The starting design is a helical minibinder of 67 residues that lies against a helical surface of its target, a polymerase beta nucleotidyltransferase domain-containing protein from the Patescibacteria group. All structures and binding effects described here are inferred by computation, not observed experimentally.

Target sequence: MNYSQLSSDPNIISAYVLGSYVKGQDRLDSDFDLAVVVKRKHEHSDEQVYQLIKDLSFPKNLDLSVVDKTSSPLFLFQIISTGKRIYASSPAAATRFEAFVLHHYYDTAHIRNIYYSYLQQKFPPEYAN

Starting design: NRLLALAREAFRAFYYNMDRFVRSDELYDNLVSILERAYDAAEEPEDRAFFRVATRIVKRAREEYLQ

A model of the two together, with the target as the first chain:
């Protein structure tokens, strides 16, 4: 598939294929998962991205996700760690986003550890000195 | 772990100075070296994932610069 049409929108940073299709597992009811990274997501971002790619032939039903830096840290990490990057507006822009996501994921792990510590205080396990 | 903390700091330096790291053999080689050493030393899955992904990002950035 040719994703060069994405270059017409300067808000688009990169795009990734996710899920079972990346792993070569192709079931009849599985979707073709595409994640498109934008600089700033707004109310119409999903439709604007869809309009750029609607004429491409997808092997399965398209499951389009449009994300930016404010999207779920876990989902962003999944995108960059397990996804196949099939488009980048520039190598530097894609690299900067991916590096941001990695740092953001780490910060979120710290917050989860704080939350877990709070739960231990409220519902303490039996504790040996 | 001091090695893991140092490797995280090195990747942070890369994030803020990407052009310098992709243009300098010394900075690039030292960064990859410490990230790979940190991956080898990391025992927790989350730490291993961090250094695996960090190393991939850095190497790809260098390869794309050289093209």
């Amino acid at each position: 598939m040719n994703y060069s049409q994405l270059s017409s929108d300067p808000n688009i940073i990169s795009a990734y294929v996710l899920g079972s299709y990346v792993k070569g597992q192709d079931r009849l009811d599985s979707d073709f998962d595409l994640a498109v990274v934008v600089k700033r997501k707004h109310e119409h971002s999903d439709e604007q991205v869809y309009q750029l790619i609607k004429d491409l032939s997808f092997p399965k039903n398209l499951d389009l996700s449009v994300v930016d830096k404010t999207s779920s840290p876990l989902f962003l990490f999944q995108i960059i760690s397990t996804g196949k990057r099939i488009y980048a507006s520039s190598p530097a822009a894609a690299t900067r986003f991916e590096a941001f996501v990695l740092h953001h994921y780490y910060d979120t792990a710290h917050i989860r550890n704080i939350y877990y510590s709070y739960l231990q205080q409220k519902f303490p396990p039996e504790y040996a000195n | 772990n001091r090695l893991l903390a140092l490797a995280r700091e090195a990747f942070r330096a890369f994030y803020y100075n990407m052009d310098r790291f992709v243009r300098s053999d010394e900075l690039y080689d030292n960064l990859v070296s410490i990230l790979e050493r940190a991956y080898d030393a990391a025992e927790e899955p989350e730490d291993r994932a961090f250094f695996r992904v960090a190393t991939r990002i850095v190497k790809r950035a260098r390869e794309e610069y050289l093209q």

From binder helix 1, F11 and Y15 together cover target A99, F100, L102 and H103, while R8 and R12 rest on target Y106 and H103, respectively. From helix 4, F50, V53 and I57 gather around target L102, and R60 and E64 lie near target R85. Each round mutates the working design, the best binder up to that point.

## Round 1: I57M

I57M gives a large predicted loss. The isoleucine on helix 4 sits against target E98 and L102. Methionine keeps both and adds A99, while binder E46 leaves target Y105. The contacts do little to explain so large a loss, though the site may prefer a compact, branched side chain.

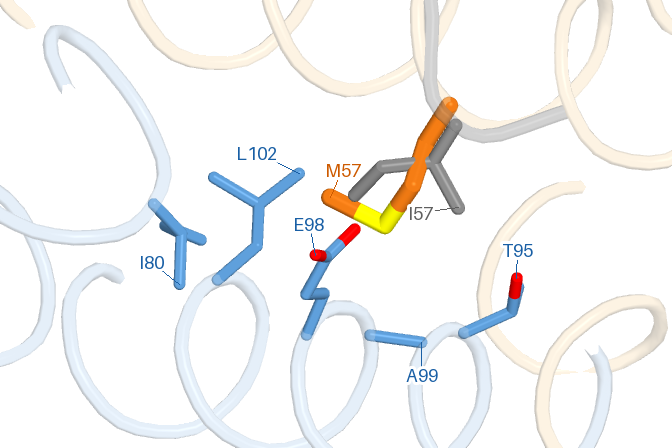
I57M near target E98, A99 and L102, with the old side chain gray, the new one orange and target residues blue. Only one of the repeated predictions is pictured each time, with dashes for its possible hydrogen bonds; the description keeps to bonds found in a majority of the models.

## Round 2: R60M

R60M makes a better predicted binder and enters the working design. Arginine places a positive charge beside target R85, whereas neutral methionine only grazes R85, T95 and E98, so relief of repulsion is a plausible cause. Binder E9 and Y16 also gain hydrogen bonds to target Y106 and H103, respectively, although some contacts disappear, including the salt bridge from binder E46 to target R112.

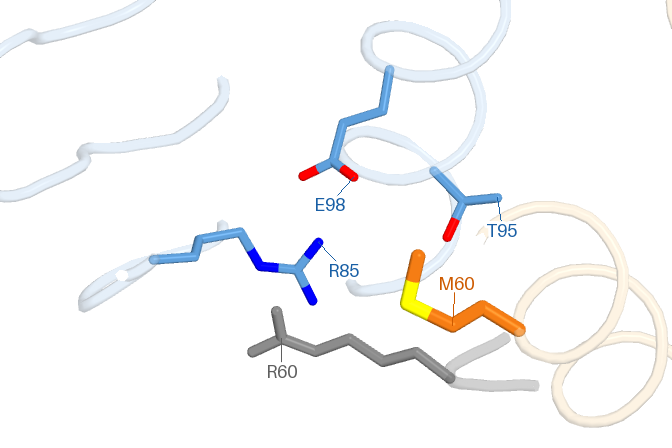
R60M beside target R85, T95 and E98.

## Round 3: E9L and R12Y

With E9L and R12Y, the design is far less likely to bind, by the model. On helix 1, L9 gives up the hydrogen bond to target Y106 and finds no lasting partner. Y12 lies against target H103 and Y106, but replaces arginine's salt bridge to D107 with a hydrogen bond. Either polar loss could contribute.

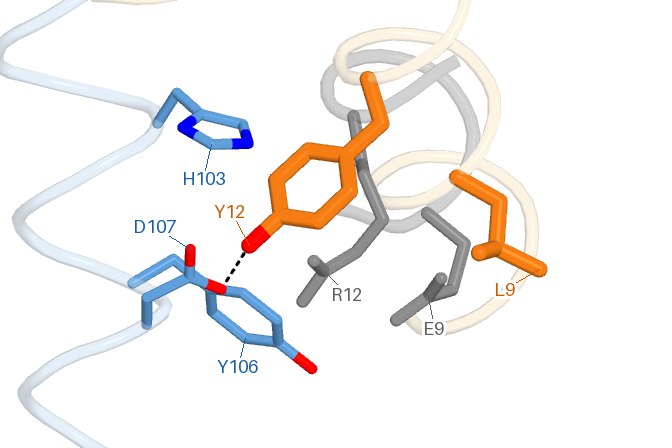
R12Y and E9L with target H103, Y106 and D107.

## Round 4: R12F and F50D

The pair R12F and F50D is far inferior by the score. F12 meets target H103 and Y106 but cannot pair with the charge of D107. On helix 4, D50 retains target Y106 and loses L102. Putting a carboxylate where a ring covered a hydrophobic surface is probably costly, but its effect cannot be separated from that of R12F.

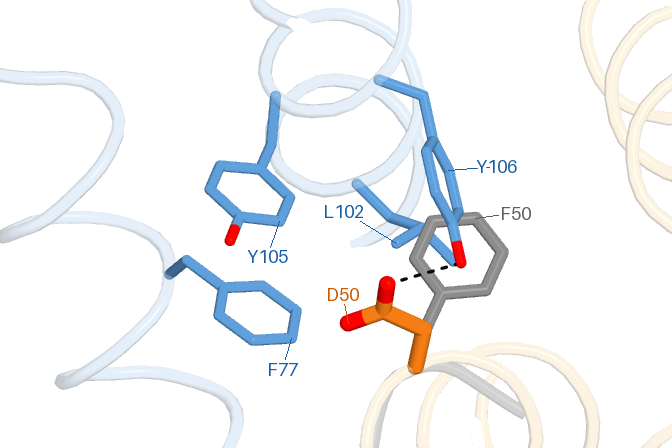
F50D among target F77, L102, Y105 and Y106.

## Round 5: E64R

E64R yields a much poorer predicted binder. Near the end of helix 4, glutamate rests on target P91, A92 and T95 and hydrogen-bonds to T95. Arginine keeps only P91. Its inability to accept that bond may matter, as may returning a positive charge to the region of target R85.

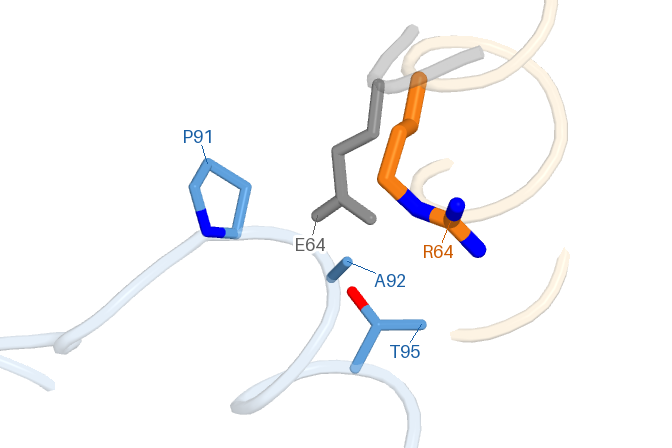
E64R next to target P91, A92 and T95.

## Round 6: A54E

A large predicted loss follows A54E. The small alanine on helix 4 just reaches target L102, and with glutamate the binder can no longer be placed reliably. A longer, charged side chain probably fits poorly so close to the hydrophobic center of the interface.

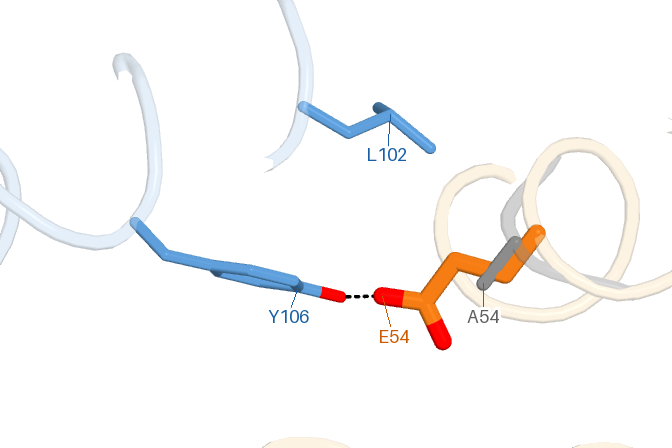
A54E with target L102 and Y106.

## Round 7: R12A

R12A is inferior by the score. Arginine leans on target H103 and forms a salt bridge with D107, while alanine retains only a faint contact with H103. Binder E9 also loses its hydrogen bond to target Y106. A new salt bridge between binder D19 and target R96 apparently does not make up the difference.

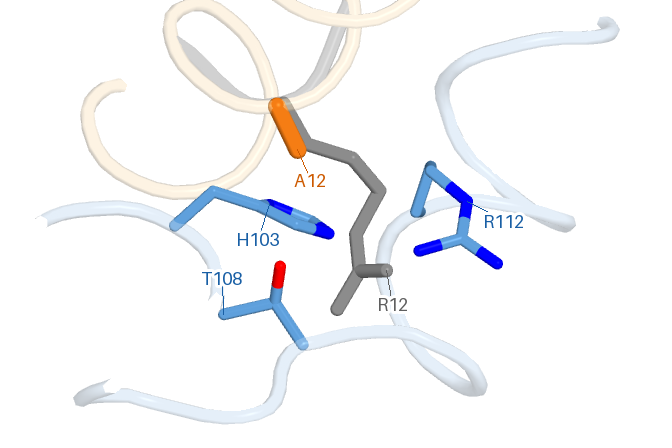
R12A near target H103, T108 and R112, with the old binder overlaid on the new pose.

## Round 8: F11Y and M60A

F11Y and M60A together bring a predicted gain, and both are carried forward. Tyrosine preserves the ring's contacts with target L102 and H103, and its hydroxyl adds a hydrogen bond to the backbone of A99. Alanine trims a loosely engaged methionine and only brushes target T95. The gain could come from the new bond, the smaller side chain or both.

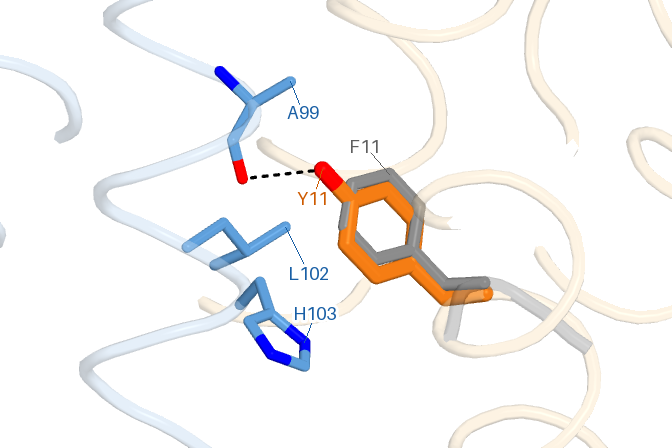
F11Y against target A99, L102 and H103.

## Round 9: Y15G and A49E

Combining Y15G with A49E makes binding far less likely, by the model. In the working design, Y15 spans target A99, F100 and H103, and A49 touches target F77. The mutant has no dependable pose. Glycine removes the ring and may loosen helix 1, while glutamate brings charge to an aromatic surface, so either could be responsible.

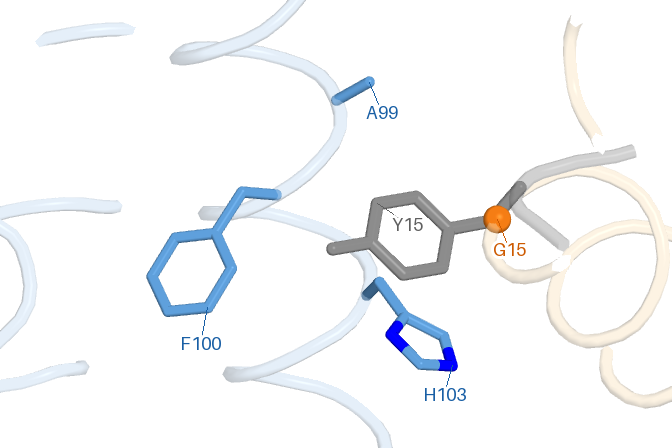
Y15G with target A99, F100 and H103.

## Round 10: R8L

R8L leaves predicted binding about the same and is not adopted. Leucine keeps arginine's contact with target Y106 and also reaches I111. This suggests that position 8 on helix 1 contributes mainly through packing, with little need for a positive charge.

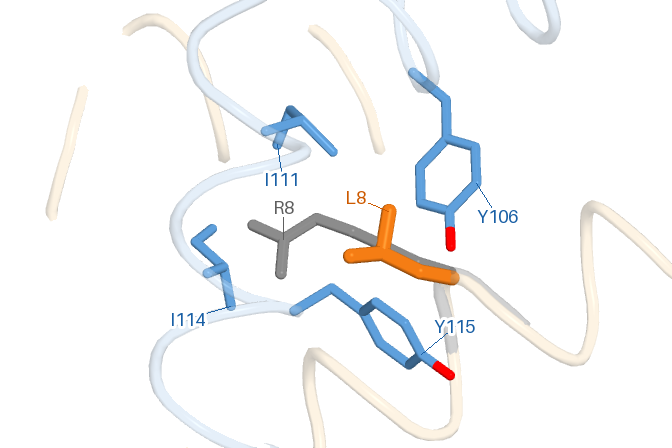
R8L near target Y106, I111, I114 and Y115, with the old binder overlaid on the new pose.

## Round 11: Y15N

Y15N produces a much poorer predicted binder. Asparagine still meets target H103 but loses A99 and F100. A short, polar side chain seems unable to replace the broad surface that tyrosine lays over these nonpolar residues.

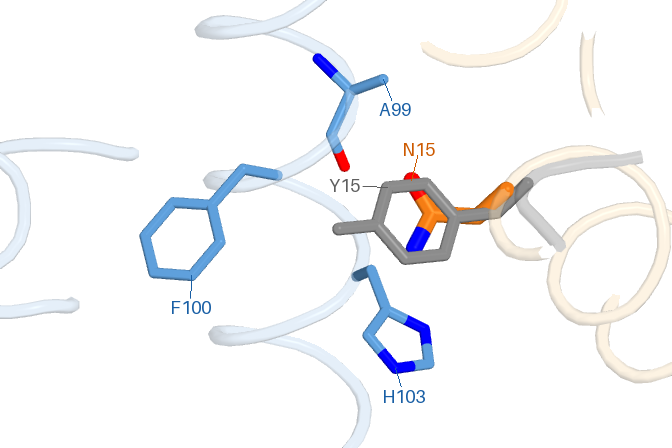
Y15N beside target A99, F100 and H103.

## Round 12: Y15I

Y15I is far inferior to the working design by the score. Isoleucine holds target A99 and H103 but, like asparagine, misses F100. Hydrophobicity alone appears insufficient here, and the reach or flat shape of the ring probably matters.

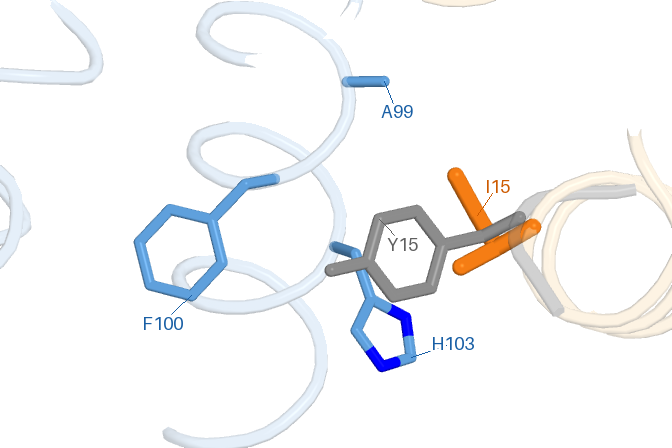
Y15I facing target A99, F100 and H103.

## Round 13: V53W and I57S

V53W with I57S causes a large predicted loss. These positions lie a turn apart on helix 4, with V53 against target I80, S81 and L102, and I57 against E98, A99 and L102. The mutant's placement is uncertain. Tryptophan may crowd a site suited to valine, and serine may leave nonpolar surface uncovered.

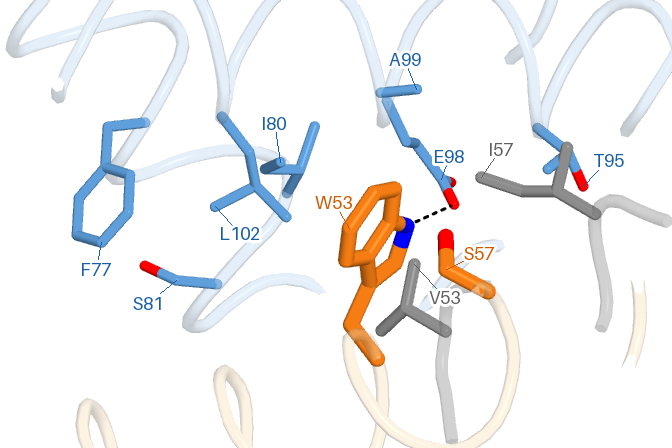
V53W and I57S among target I80, S81, E98, A99 and L102.

## Round 14: I57E and E64N

The design carrying I57E and E64N is much less likely to bind, by the model. No reliable complex emerges, leaving only the earlier contacts as a guide. E57 would put a negative charge beside target E98 and hydrophobic L102, while the shorter, neutral N64 might weaken the hydrogen bond to target T95.

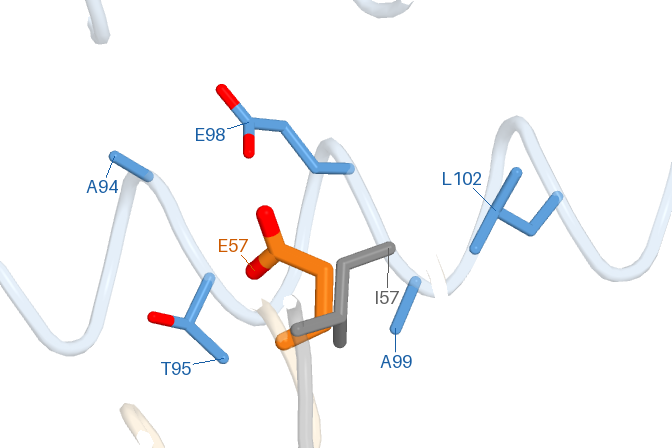
I57E with target T95, E98, A99 and L102.

## Round 15: Y15S and E64D

Y15S and E64D make a far poorer predicted binder. Serine hydrogen-bonds to target H103 but gives up A99 and F100. Aspartate preserves the contact with target P91 and the bond to T95. Given the earlier results at position 15, the missing ring is the likelier cause.

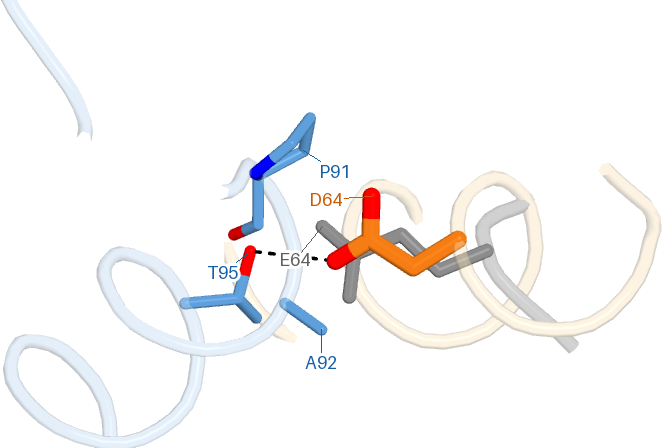
E64D, from the double mutant, with target P91, A92 and T95.

## Round 16: Y15Q and E46L

Pairing Y15Q with E46L results in a large predicted loss. Glutamine removes the ring that covers target A99, F100 and H103, and leucine cannot form the hydrogen bond that binder E46 makes to target Y105. The mutant cannot be positioned with confidence, and the share of each mutation is unresolved.

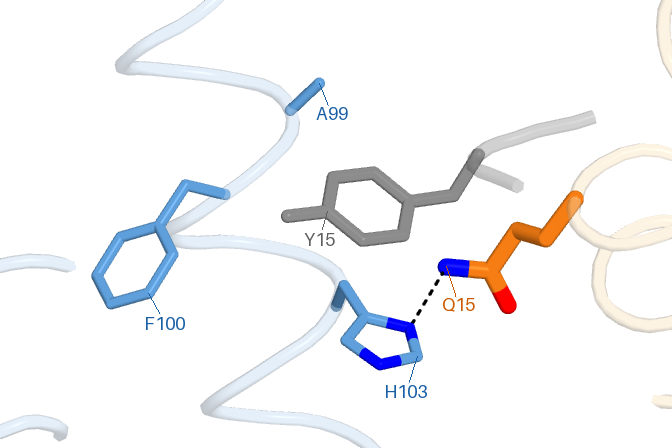
Y15Q with target A99, F100 and H103.

## Round 17: E64D

E64D alone is about level by the score, and the working design keeps glutamate. The shorter acid still touches target P91 and hydrogen-bonds to T95, with some packing shifted from T95 to A92. Either acid appears adequate, which points to Y15S as the main source of the loss in round 15.

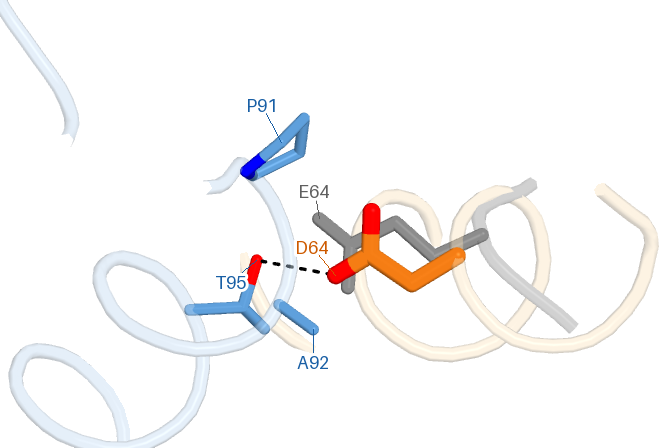
E64D beside target P91, A92 and T95.

## Round 18: E46D

E46D gives no clear predicted gain or loss and is not retained. On helix 4, glutamate lies against target Y105 and hydrogen-bonds to it, whereas aspartate hardly reaches it. That bond therefore seems dispensable, at least when the position stays acidic.

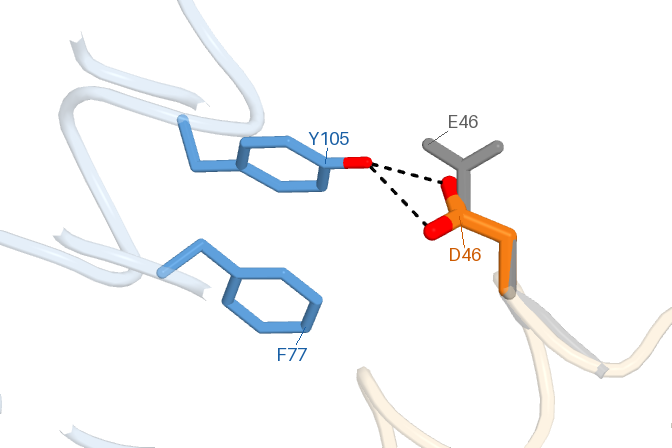
E46D near target F77 and Y105.

## The final design

The best design overall comes from round 8 and differs from the start by F11Y and R60A, the latter reached through methionine. It is a far better predicted binder than the starting design, and its interface is modelled with confidence.

Final design: NRLLALAREAYRAFYYNMDRFVRSDELYDNLVSILERAYDAAEEPEDRAFFRVATRIVKAAREEYLQ

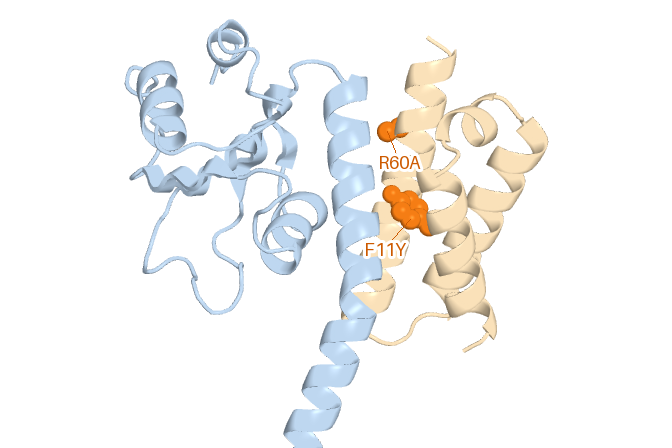
The final complex, with the target pale blue, the binder pale orange and the changed side chains, Y11 and A60, as orange spheres.

## What the target favors

The predictions favor two binder helices covering the target patch of A99, F100, L102 and H103. On helix 1, they call for tyrosine at position 15, where the ring reaches target F100, and every replacement tried accompanies a large predicted loss. Tyrosine also suits position 11, where it bonds to the target backbone, although its gain is seen only together with M60A. Arginine is preferred to alanine at position 12.

On helix 4, the favored arrangement keeps hydrophobic F50, V53 and I57 around target L102, with small alanines at 49 and 54. Single mutations support I57 and A54, while the evidence for the others comes from pairs. Position 60 fares better with a neutral side chain, and position 64 with an acid that can hydrogen-bond to target T95. Leucine at 8 and aspartate at 46 are tolerated.

The predictions disfavor positive charge near target R85, acidic side chains within the hydrophobic center, and loss of the ring at binder position 15.